The target is the bacterial low molecular weight protein-tyrosine-phosphatase YwlE.

Target sequence: MNFLFICSKNQWRSPTAERIFGSHIGIHTRSAGTSRNARHSVNHADIEWADLIFVMEHKHKKHLAQYFGNLLSTKTVIVLDISDDYGYMDDELIEILTLSVSPYLPSLEPTT

Starting antibody Fv, with heavy and light chains each numbered sequentially: VH: EVTLKESGPALVKPTQTLTLTCTFSGFPFDKYAESVGWIRQPPGKALEWLANIRAKDRKFYNPSLKNRLTISKDTSKNQVVLTMTNMDPVDTATYYCARHDAGEGMVWGQGTMVTVSS VL: DIQMTQSPSSLSASVGDRVTITCLASEDVKILLAWYQQKPGKAPKLLIYAISRLQSGVPSRFSGSGSGTDYTLTISSLQPEDFATYYCQQHRRGQWTFGGGTKVEIK

Predicted starting complex, target first:
């Protein structure tokens, strides 16, 4: 399954999510930002590639709907409600992402 | 199956240093959101968190006790060690080891009773 | 650090009663909140994590709710085996802060 993680600048929240879930069996991850100044600005190919799209805030969902409306209407978008208070790989951010995203992870092996 | 076992002295004299070892099994202790730590419970009283250490080495201490606590891990032995200095009779409690994973919750050891008296 | 105030400290109830236990946090704990059951002489057992997610093997009469600073554990129909002490716990910022506990006694 292909997970796309979206925040504004693609510096902290979405790259953290990409890294911590990127090694999960059966999951491929990408991250992108909604800003023109983002490290990687989200594009049409990213949206097409994704099976699930995780956005950090409601404003990111609104942005994707504005710029990718027709393509986005066929995709599941999940709002995580994670504010811009965290640096890259912040310990609390990791816990919140793990809790918020875990329900969508495939059960490919027994949980420990 | 995730298991944790506490080991250390049952009796400590006031002013001595307590060293507790948690030996665990059933998980590789390598996840980003995974921690092993210590909680104590004086007889008839509430649970009190002491310290925990992440699989990725970050350490967290109860601020009211942090000058007395040191936590460390030896992943090759599946162990987490707590040291508590300057023990006092009020530190008499059951000491629990626990493993927390943000996606899976917390699993507790059986606990070990530590009595501090002269 | 975040303080957890749990109420009531104890209660008595009859089998079949609805029981509600409350925790107040001194600041928002996000989704990093859990509930534990502890029986005399035993280690605590996880009931609920992430505010409302039931741990595997826990009866459906247990539920959790809340947001921000206010959190509730509910037992919809109290059973004799539910005699225990209940603790809330937050784990924001790596700190494992417990509430003071609620002792539930069966009449």
């Amino acid at each position: 399954m292909n997970f796309l993680f979206i925040c504004s600048k693609n510096q902290w929240r979405s790259p953290t999510a990409e890294r911590i879930f990127g090694s999960h069996i059966g999951i491929h991850t990408r991250s992108a930002g909604t800003s023109r100044n983002a490290r990687h600005s989200v594009n049409h190919a990213d949206i097409e590639w994704a099976d699930l799209i995780f956005v950090m805030e409601h404003k990111h969902k609104k942005h994707l709907a504005q710029y990718f409306g027709n393509l986005l209407s066929t995709k599941t978008v999940i709002v995580l409600d994670i504010s811009d208070d965290y640096g890259y790989m912040d310990d609390e951010l990791i816990e919140i992402l793990t809790l918020s995203v875990s329900p969508y992870l495939p059960s490919l092996e027994p949980t420990t | 199956e995730v298991t944790l076992k506490e080991s250390g002295p049952a009796l400590v004299k006031p002013t001595q240093t307590l060293t507790l070892t948690c030996t665990f099994s059933g998980f590789p202790f390598d996840k980003y959101a995974e921690s092993v730590g210590w909680i104590r419970q004086p007889p008839g009283k509430a649970l009190e968190w002491l310290a925990n250490i992440r699989a990725k080495d970050r350490k967290f201490y109860n601020p009211s006790l942090k000058n007395r606590l040191t936590i460390s891990k030896d992943t090759s032995k599946n162990q987490v060690v707590l040291t508590m200095t300057n023990m006092d009779p009020v530190d008499t409690a059951t000491y629990y080891c626990a493993r927390h994973d943000a996606g899976e919750g917390m699993v507790w050891g059986q606990g070990t009773m530590v009595t501090v008296s002269s | 650090d975040i303080q957890m105030t749990q109420s009531p400290s104890s209660l008595s109830a009859s089998v079949g009663d609805r029981v509600t236990i409350t925790c107040l946090a001194s600041e928002d704990v996000k989704i990093l909140l859990a509930w534990y059951q502890q029986k005399p002489g035993k280690a605590p057992k996880l009931l609920i994590y992430a505010i409302s997610r039931l741990q595997s093997g826990v009866p459906s009469r247990f539920s959790g709710s809340g947001s921000g600073t206010d959190y509730t554990l509910t037992i919809s129909s109290l059973q004799p085996e539910d005699f225990a002490t209940y603790y809330c716990q937050q784990h924001r910022r790596g700190q494992w802060t417990f509430g003071g506990g609620t002792k539930v006694e069966i009449k």

Every structure and every effect on binding described here is computed, not measured.

## Design 1: heavy Asp101

What's the likely effect of mutating heavy Asp101 to Leu? Likely a gain in binding. Neither side chain keeps a hold on the target from this CDR-H3 position, so the benefit seems indirect, perhaps from shedding a negative charge near an acidic surface.

Elsewhere, heavy Ala33 leaves target Thr98 for Glu95 and makes a backbone hydrogen bond to target Asp91. Packing is lost between heavy Tyr32 and target Ile20, and between heavy Arg58 and target Asp91. This design becomes the template, the best so far, on which further mutations are made.

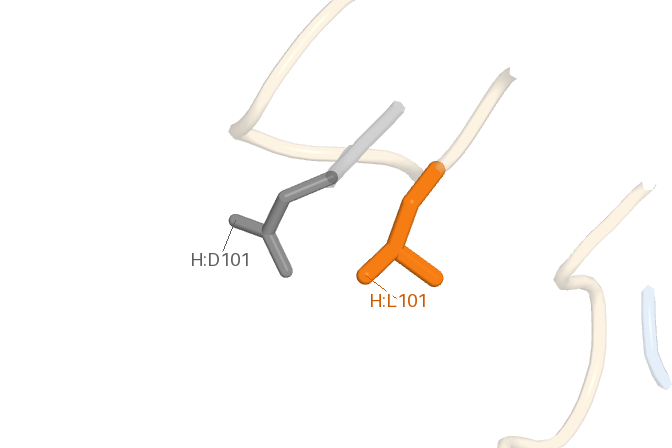
Heavy Asp101 to Leu, old side chain gray and new orange, with no target residue (blue in other close-ups) near enough to draw. Dashes in these pictures mark polar contacts in a single prediction; some don't hold up in repeat predictions, and the text doesn't count them.

## Design 2: light Leu32

Is the light Leu32 to Tyr variant an improvement over the template? No, it is predicted to be a large step backward. In CDR-L1, leucine rests against target Glu92 and Ile96. Tyrosine lies against target Glu92 and Glu95 and hydrogen-bonds to the Glu92 backbone, but gives up Ile96. Heavy Ala33 also slips back to target Thr98. A new polar bond apparently cannot replace a snug aliphatic fit, and leucine stays.

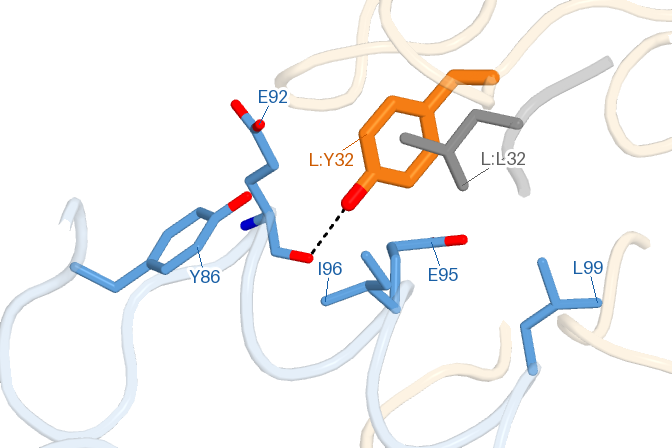
Light Leu32 to Tyr, with target Tyr86, Glu92, Glu95, Ile96 and Leu99.

## Design 3: heavy Ser35

In which direction does heavy Ser35 to Ala push binding? Upward, according to the prediction. This CDR-H1 residue has no lasting contact with the target in either form, so losing the hydroxyl may act by resettling the loops. Heavy Tyr32 gains a hydrogen bond to target Arg19 and heavy Arg58 a salt bridge to target Asp91, while heavy Ala33 loses its backbone bond to that aspartate. Ala35 joins the template.

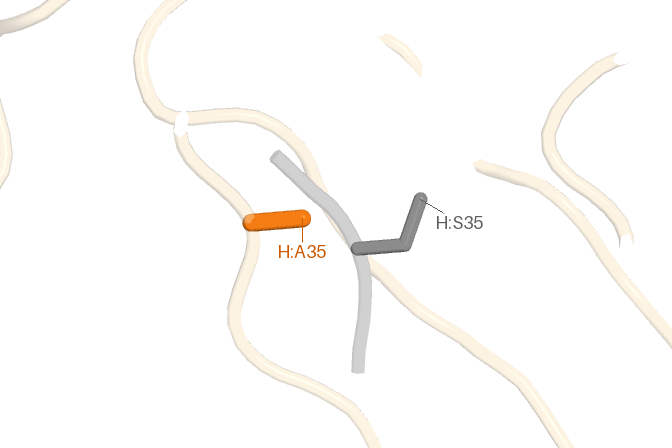
Heavy Ser35 to Ala, with no target residue close enough to show.

## Design 4: light His91

Does the light His91 to Thr variant enhance binding? No, predicted binding is essentially unaltered. From CDR-L3, histidine hydrogen-bonds to target Glu95, which the shorter threonine only grazes. The bond seems to add little, possibly because heavy Arg54 also pairs with that glutamate. The template keeps histidine.

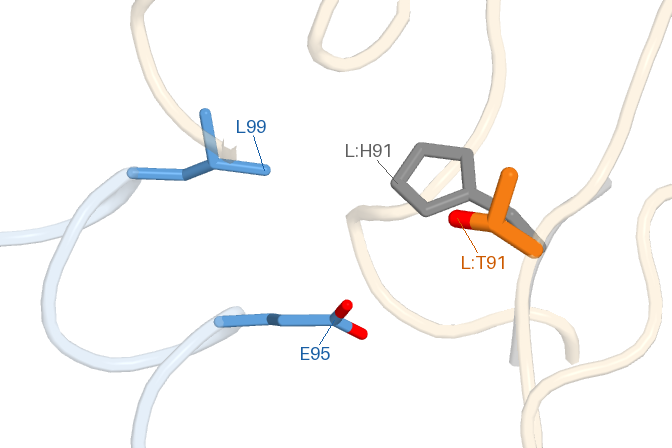
Light His91 to Thr, beside target Glu95 and Leu99.

## Design 5: heavy Gly103

What's the likely effect of changing heavy Gly103 to Met? Binding is likely to strengthen. Glycine, in CDR-H3, hardly reaches target Leu99, whereas methionine settles against both Leu99 and Ser102. Its flexible, nonpolar side chain plausibly covers helix surface that glycine leaves bare.

Heavy Tyr32 also regains target Ile20 and heavy Arg54 leans on target Asp91, though heavy Ala102 lets go of target Thr98. Met103 is carried forward with Leu101 and Ala35.

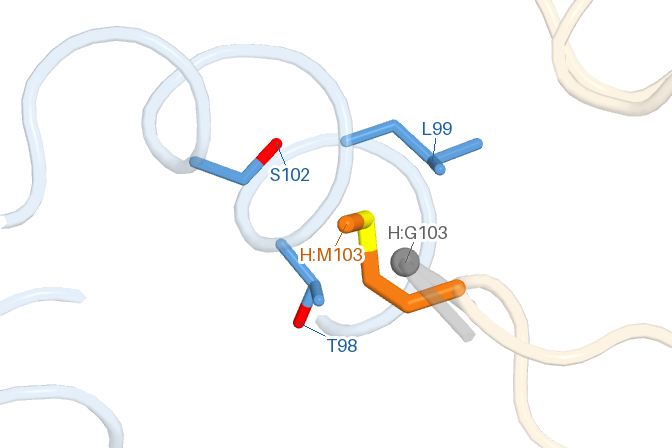
Heavy Gly103 to Met, with target Thr98, Leu99 and Ser102.

## Design 6: heavy Ala102

Does heavy Ala102 to Trp improve on the template? No, modelled binding is far worse. The small CDR-H3 alanine fits against target Glu95 and Leu99. Tryptophan loses both and meets target Thr98 instead, and neighbouring heavy Met103 comes off Leu99 too. The indole probably needs more room than the site offers and shifts the binder. New packing by heavy Arg58 and Phe60 against target Asp91 does not compensate, so the mutation is dropped.

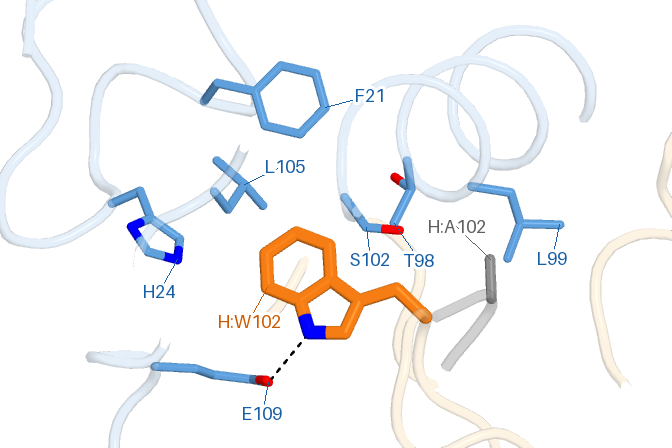
Heavy Ala102 to Trp, the old binder overlaid on the new pose, with target Phe21, His24, Thr98, Leu99, Ser102, Leu105 and Glu109.

## Design 7: heavy Arg58

Which way does heavy Arg58 to Leu move binding? Nowhere much; the prediction stays put. Arginine in CDR-H2 forms a salt bridge with target Asp91, which leucine merely brushes. Heavy Arg54 and Lys56 now bridge to that aspartate, Arg54 at the cost of its bridge to target Glu95, and Lys56 also bonds to the backbone of target Met89. These basic neighbours appear to cover for the missing charge. The template retains Arg58.

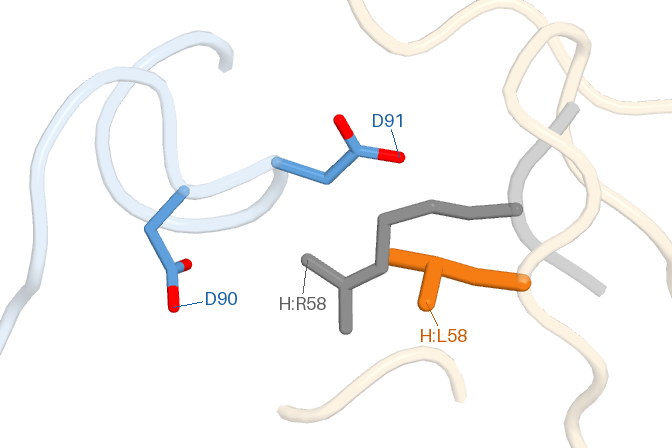
Heavy Arg58 to Leu, near target Asp90 and Asp91.

## Design 8: heavy Tyr32

Does the heavy Tyr32 to Pro variant enhance binding? No, it is expected to reduce binding. This CDR-H1 tyrosine hydrogen-bonds to target Arg19 and nestles among target Ile20, Met89 and Ile94. Proline keeps only Ile94. It lacks both the reach and the hydroxyl, which likely accounts for the loss, and its rigid ring may also alter the loop. Tyrosine stays.

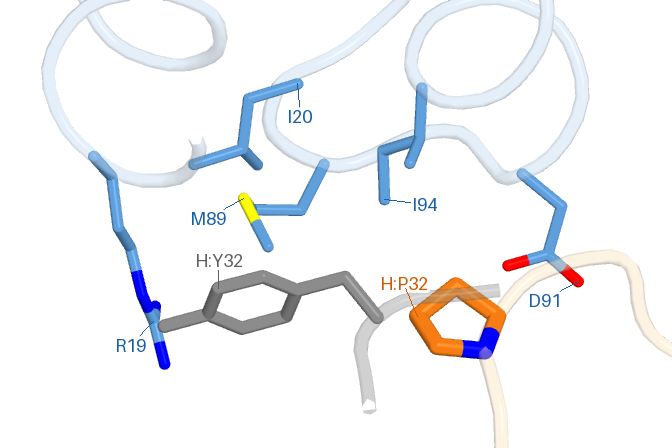
Heavy Tyr32 to Pro, with target Arg19, Ile20, Met89, Asp91 and Ile94.

## Design 9: light His91

What's the likely effect of light His91 to Ser? Likely no real change. Serine gives up histidine's hydrogen bond to target Glu95 and scarcely meets that residue. As with threonine, the result suggests that the bond is dispensable, and the template is unchanged.

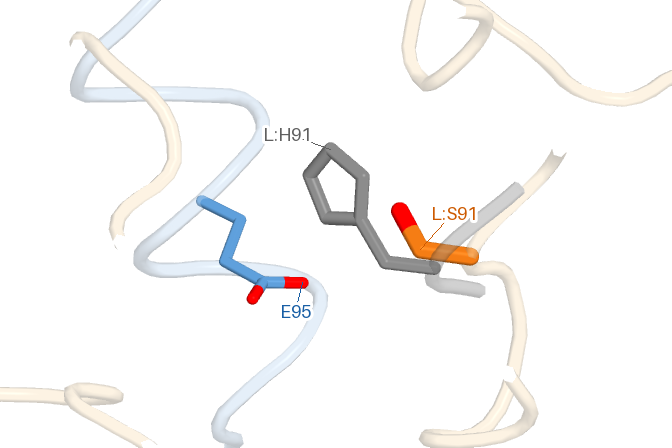
Light His91 to Ser, beside target Glu95.

## Design 10: heavy Ala33

Is the heavy Ala33 to Arg variant an improvement over the template? No, it is a major setback for computed binding. Alanine in CDR-H1 tucks against target Asp91, Ile94 and Glu95. Arginine keeps the last two and reaches target Thr98 with a hydrogen bond, but loses Asp91.

Next door, heavy Tyr32 parts from target Arg19, Ile20 and Met89. A positive charge looks attractive beside acidic residues, yet the bulk seems to dislodge a valuable neighbour. Alanine is retained.

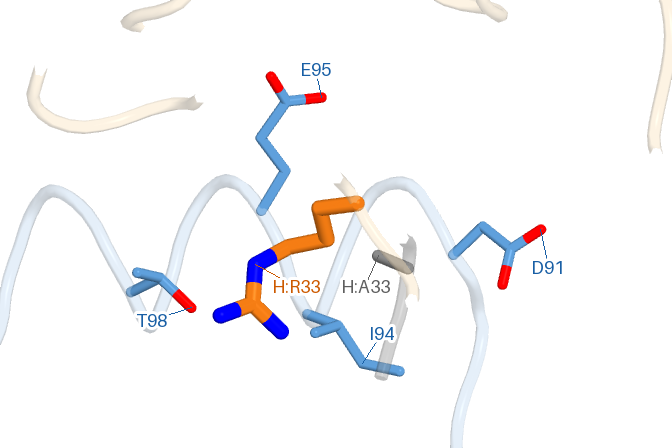
Heavy Ala33 to Arg, with target Asp91, Ile94, Glu95 and Thr98.

## Design 11: heavy Ala33

In which direction does heavy Ala33 to Tyr push binding? Downward, in the model. Like arginine, tyrosine trades target Asp91 for Thr98 while staying on Ile94 and Glu95. Heavy His100 gains a hydrogen bond to target Glu95, but heavy Tyr32 again loses target Arg19 and Ile20. Two chemically different large residues disturb the same neighbour, which points to size as the problem. The template keeps Ala33.

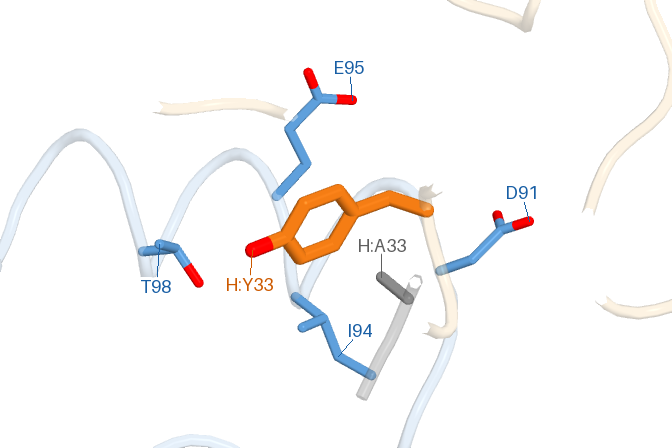
Heavy Ala33 to Tyr, among target Asp91, Ile94, Glu95 and Thr98.

## Design 12: light Leu32

Does light Leu32 to Asp strengthen binding to the target? No, predicted binding falls sharply. In the current template, leucine lies across target Glu92, Glu95 and Ile96. With aspartate, the binder cannot be placed reliably, so its contacts are unknown. Repulsion from the two glutamates and the loss of nonpolar surface are reasonable guesses at the cause. The mutation is set aside.

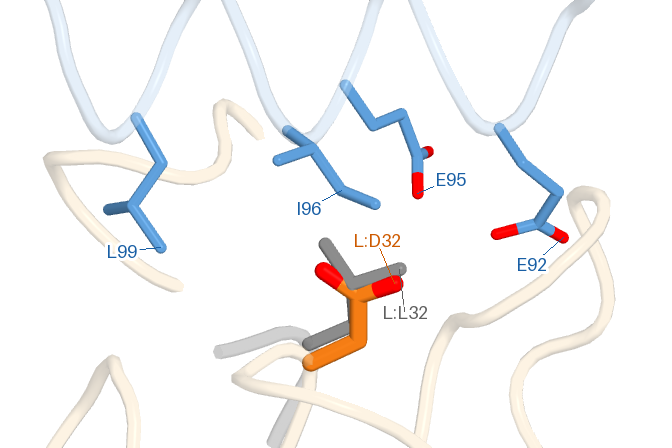
Light Leu32 to Asp, with target Glu92, Glu95, Ile96 and Leu99.

## Design 13: light Arg53

What is light Arg53 to Thr likely to do? It is likely to weaken binding. Arginine extends from CDR-L2 to hydrogen-bond with target Ser102 and the backbone of target Leu99, while threonine makes no persistent contact. Some heavy-chain packing also lapses, including that of Tyr32 against target Ile20. Threonine can donate a hydrogen bond but is presumably too short to deliver it here. Arginine remains.

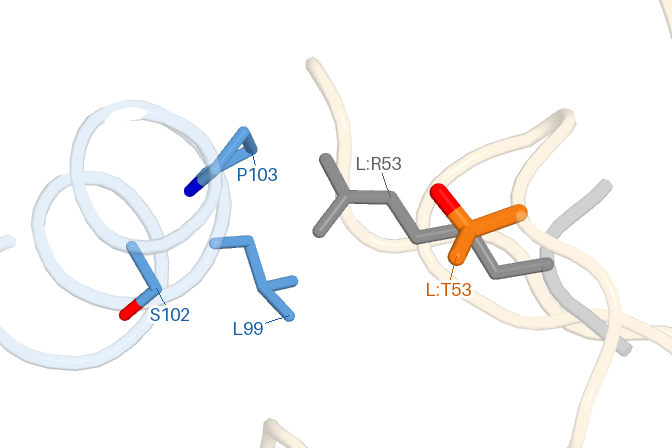
Light Arg53 to Thr, near target Leu99, Ser102 and Pro103.

## Design 14: light Arg53

Is the light Arg53 to Val variant better than the template? No, it is a predicted step backward. Valine also forfeits the bonds to target Leu99 and Ser102 and finds no stable contact of its own. This time the rest of the interface holds, which strengthens the inference that arginine's own bonds matter. The template stands.

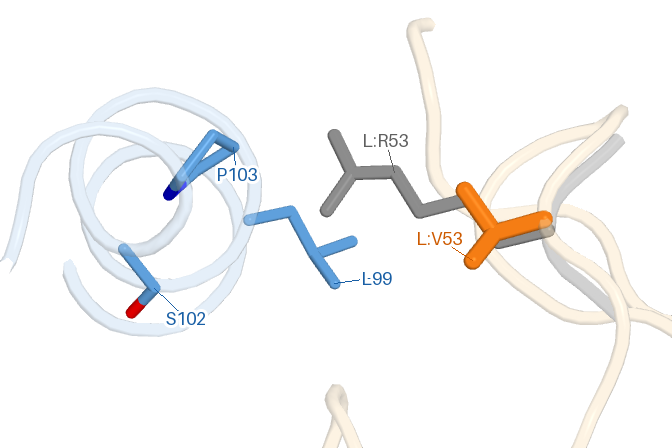
Light Arg53 to Val, with target Leu99, Ser102 and Pro103.

## Design 15: light His91

Which way does light His91 to Arg push binding? Neither way; computed binding stays about level. The hydrogen bond to target Glu95 becomes a salt bridge, and light Ile31 picks up target Ile96. On the heavy chain, Ala33 gains a backbone bond to target Asp91, but Tyr32 loses target Arg19 and Ile20. The gains and losses may cancel, and the mutation is not carried forward.

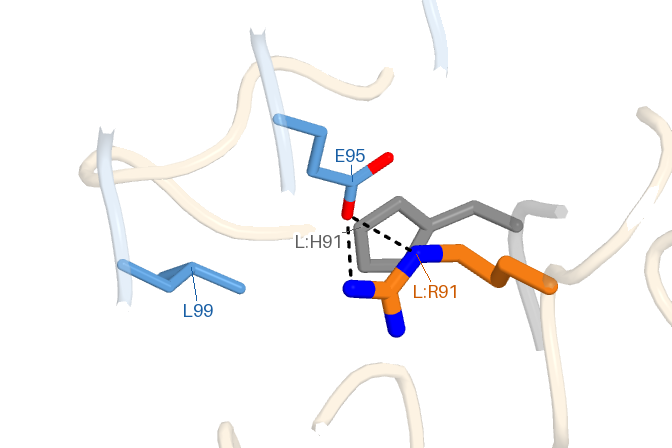
Light His91 to Arg, beside target Glu95 and Leu99.

## Design 16: light His91

Does the light His91 to Asn variant enhance binding? No, binding is expected to be much the same. Asparagine's amide preserves the hydrogen bond to target Glu95. Nearby, light Leu32 comes off that glutamate while light Ile31 gains target Ile96. Variants with and without the bond fare alike, so it seems to decide little. Histidine stays.

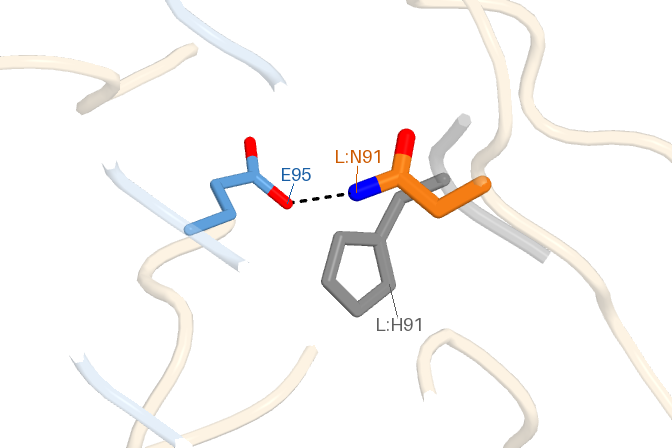
Light His91 to Asn, with target Glu95.

## What the target wants

The best design overall is design 5, which combines heavy Ser35 to Ala, Asp101 to Leu and Gly103 to Met. It is predicted to bind far better than the start, and its interface is modelled with confidence.

Final sequence: VH: EVTLKESGPALVKPTQTLTLTCTFSGFPFDKYAEAVGWIRQPPGKALEWLANIRAKDRKFYNPSLKNRLTISKDTSKNQVVLTMTNMDPVDTATYYCARHLAMEGMVWGQGTMVTVSS VL: DIQMTQSPSSLSASVGDRVTITCLASEDVKILLAWYQQKPGKAPKLLIYAISRLQSGVPSRFSGSGSGTDYTLTISSLQPEDFATYYCQQHRRGQWTFGGGTKVEIK

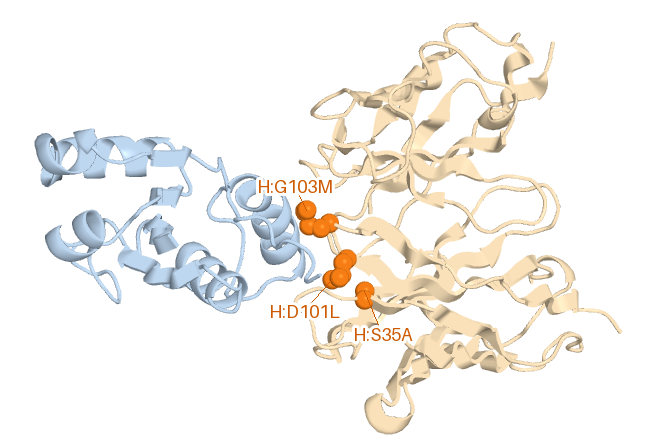
The whole final complex, target pale blue and binder pale orange, with side chains that differ from the start as orange spheres.

The predictions favor a binder that covers the target helix from Asp91 to Pro103 with close-fitting nonpolar groups and meets its acids with basic ones. Light position 32 suits leucine, against target Glu92, Glu95 and Ile96, and heavy position 103 suits methionine, against target Leu99 and Ser102. Light Ile31, Tyr49 and Ala50 also surround target Leu99. Heavy Arg54, heavy Arg58 and light Arg92 pair with target Glu95, Asp91 and Glu92 respectively, although Arg58 appears replaceable.

They also favor long side chains that end in hydrogen-bonding groups at heavy Tyr32 and light Arg53, and small ones at heavy Ala33 and Ala102. Away from direct contact, heavy Ala35 and Leu101 are preferred to serine and aspartate, while light position 91 accepts varied polar residues without gain.

The changes to avoid, on these predictions, are bulk at heavy 33 or 102, proline at heavy 32, a short side chain at light 53, and an acid or a large aromatic ring at light 32.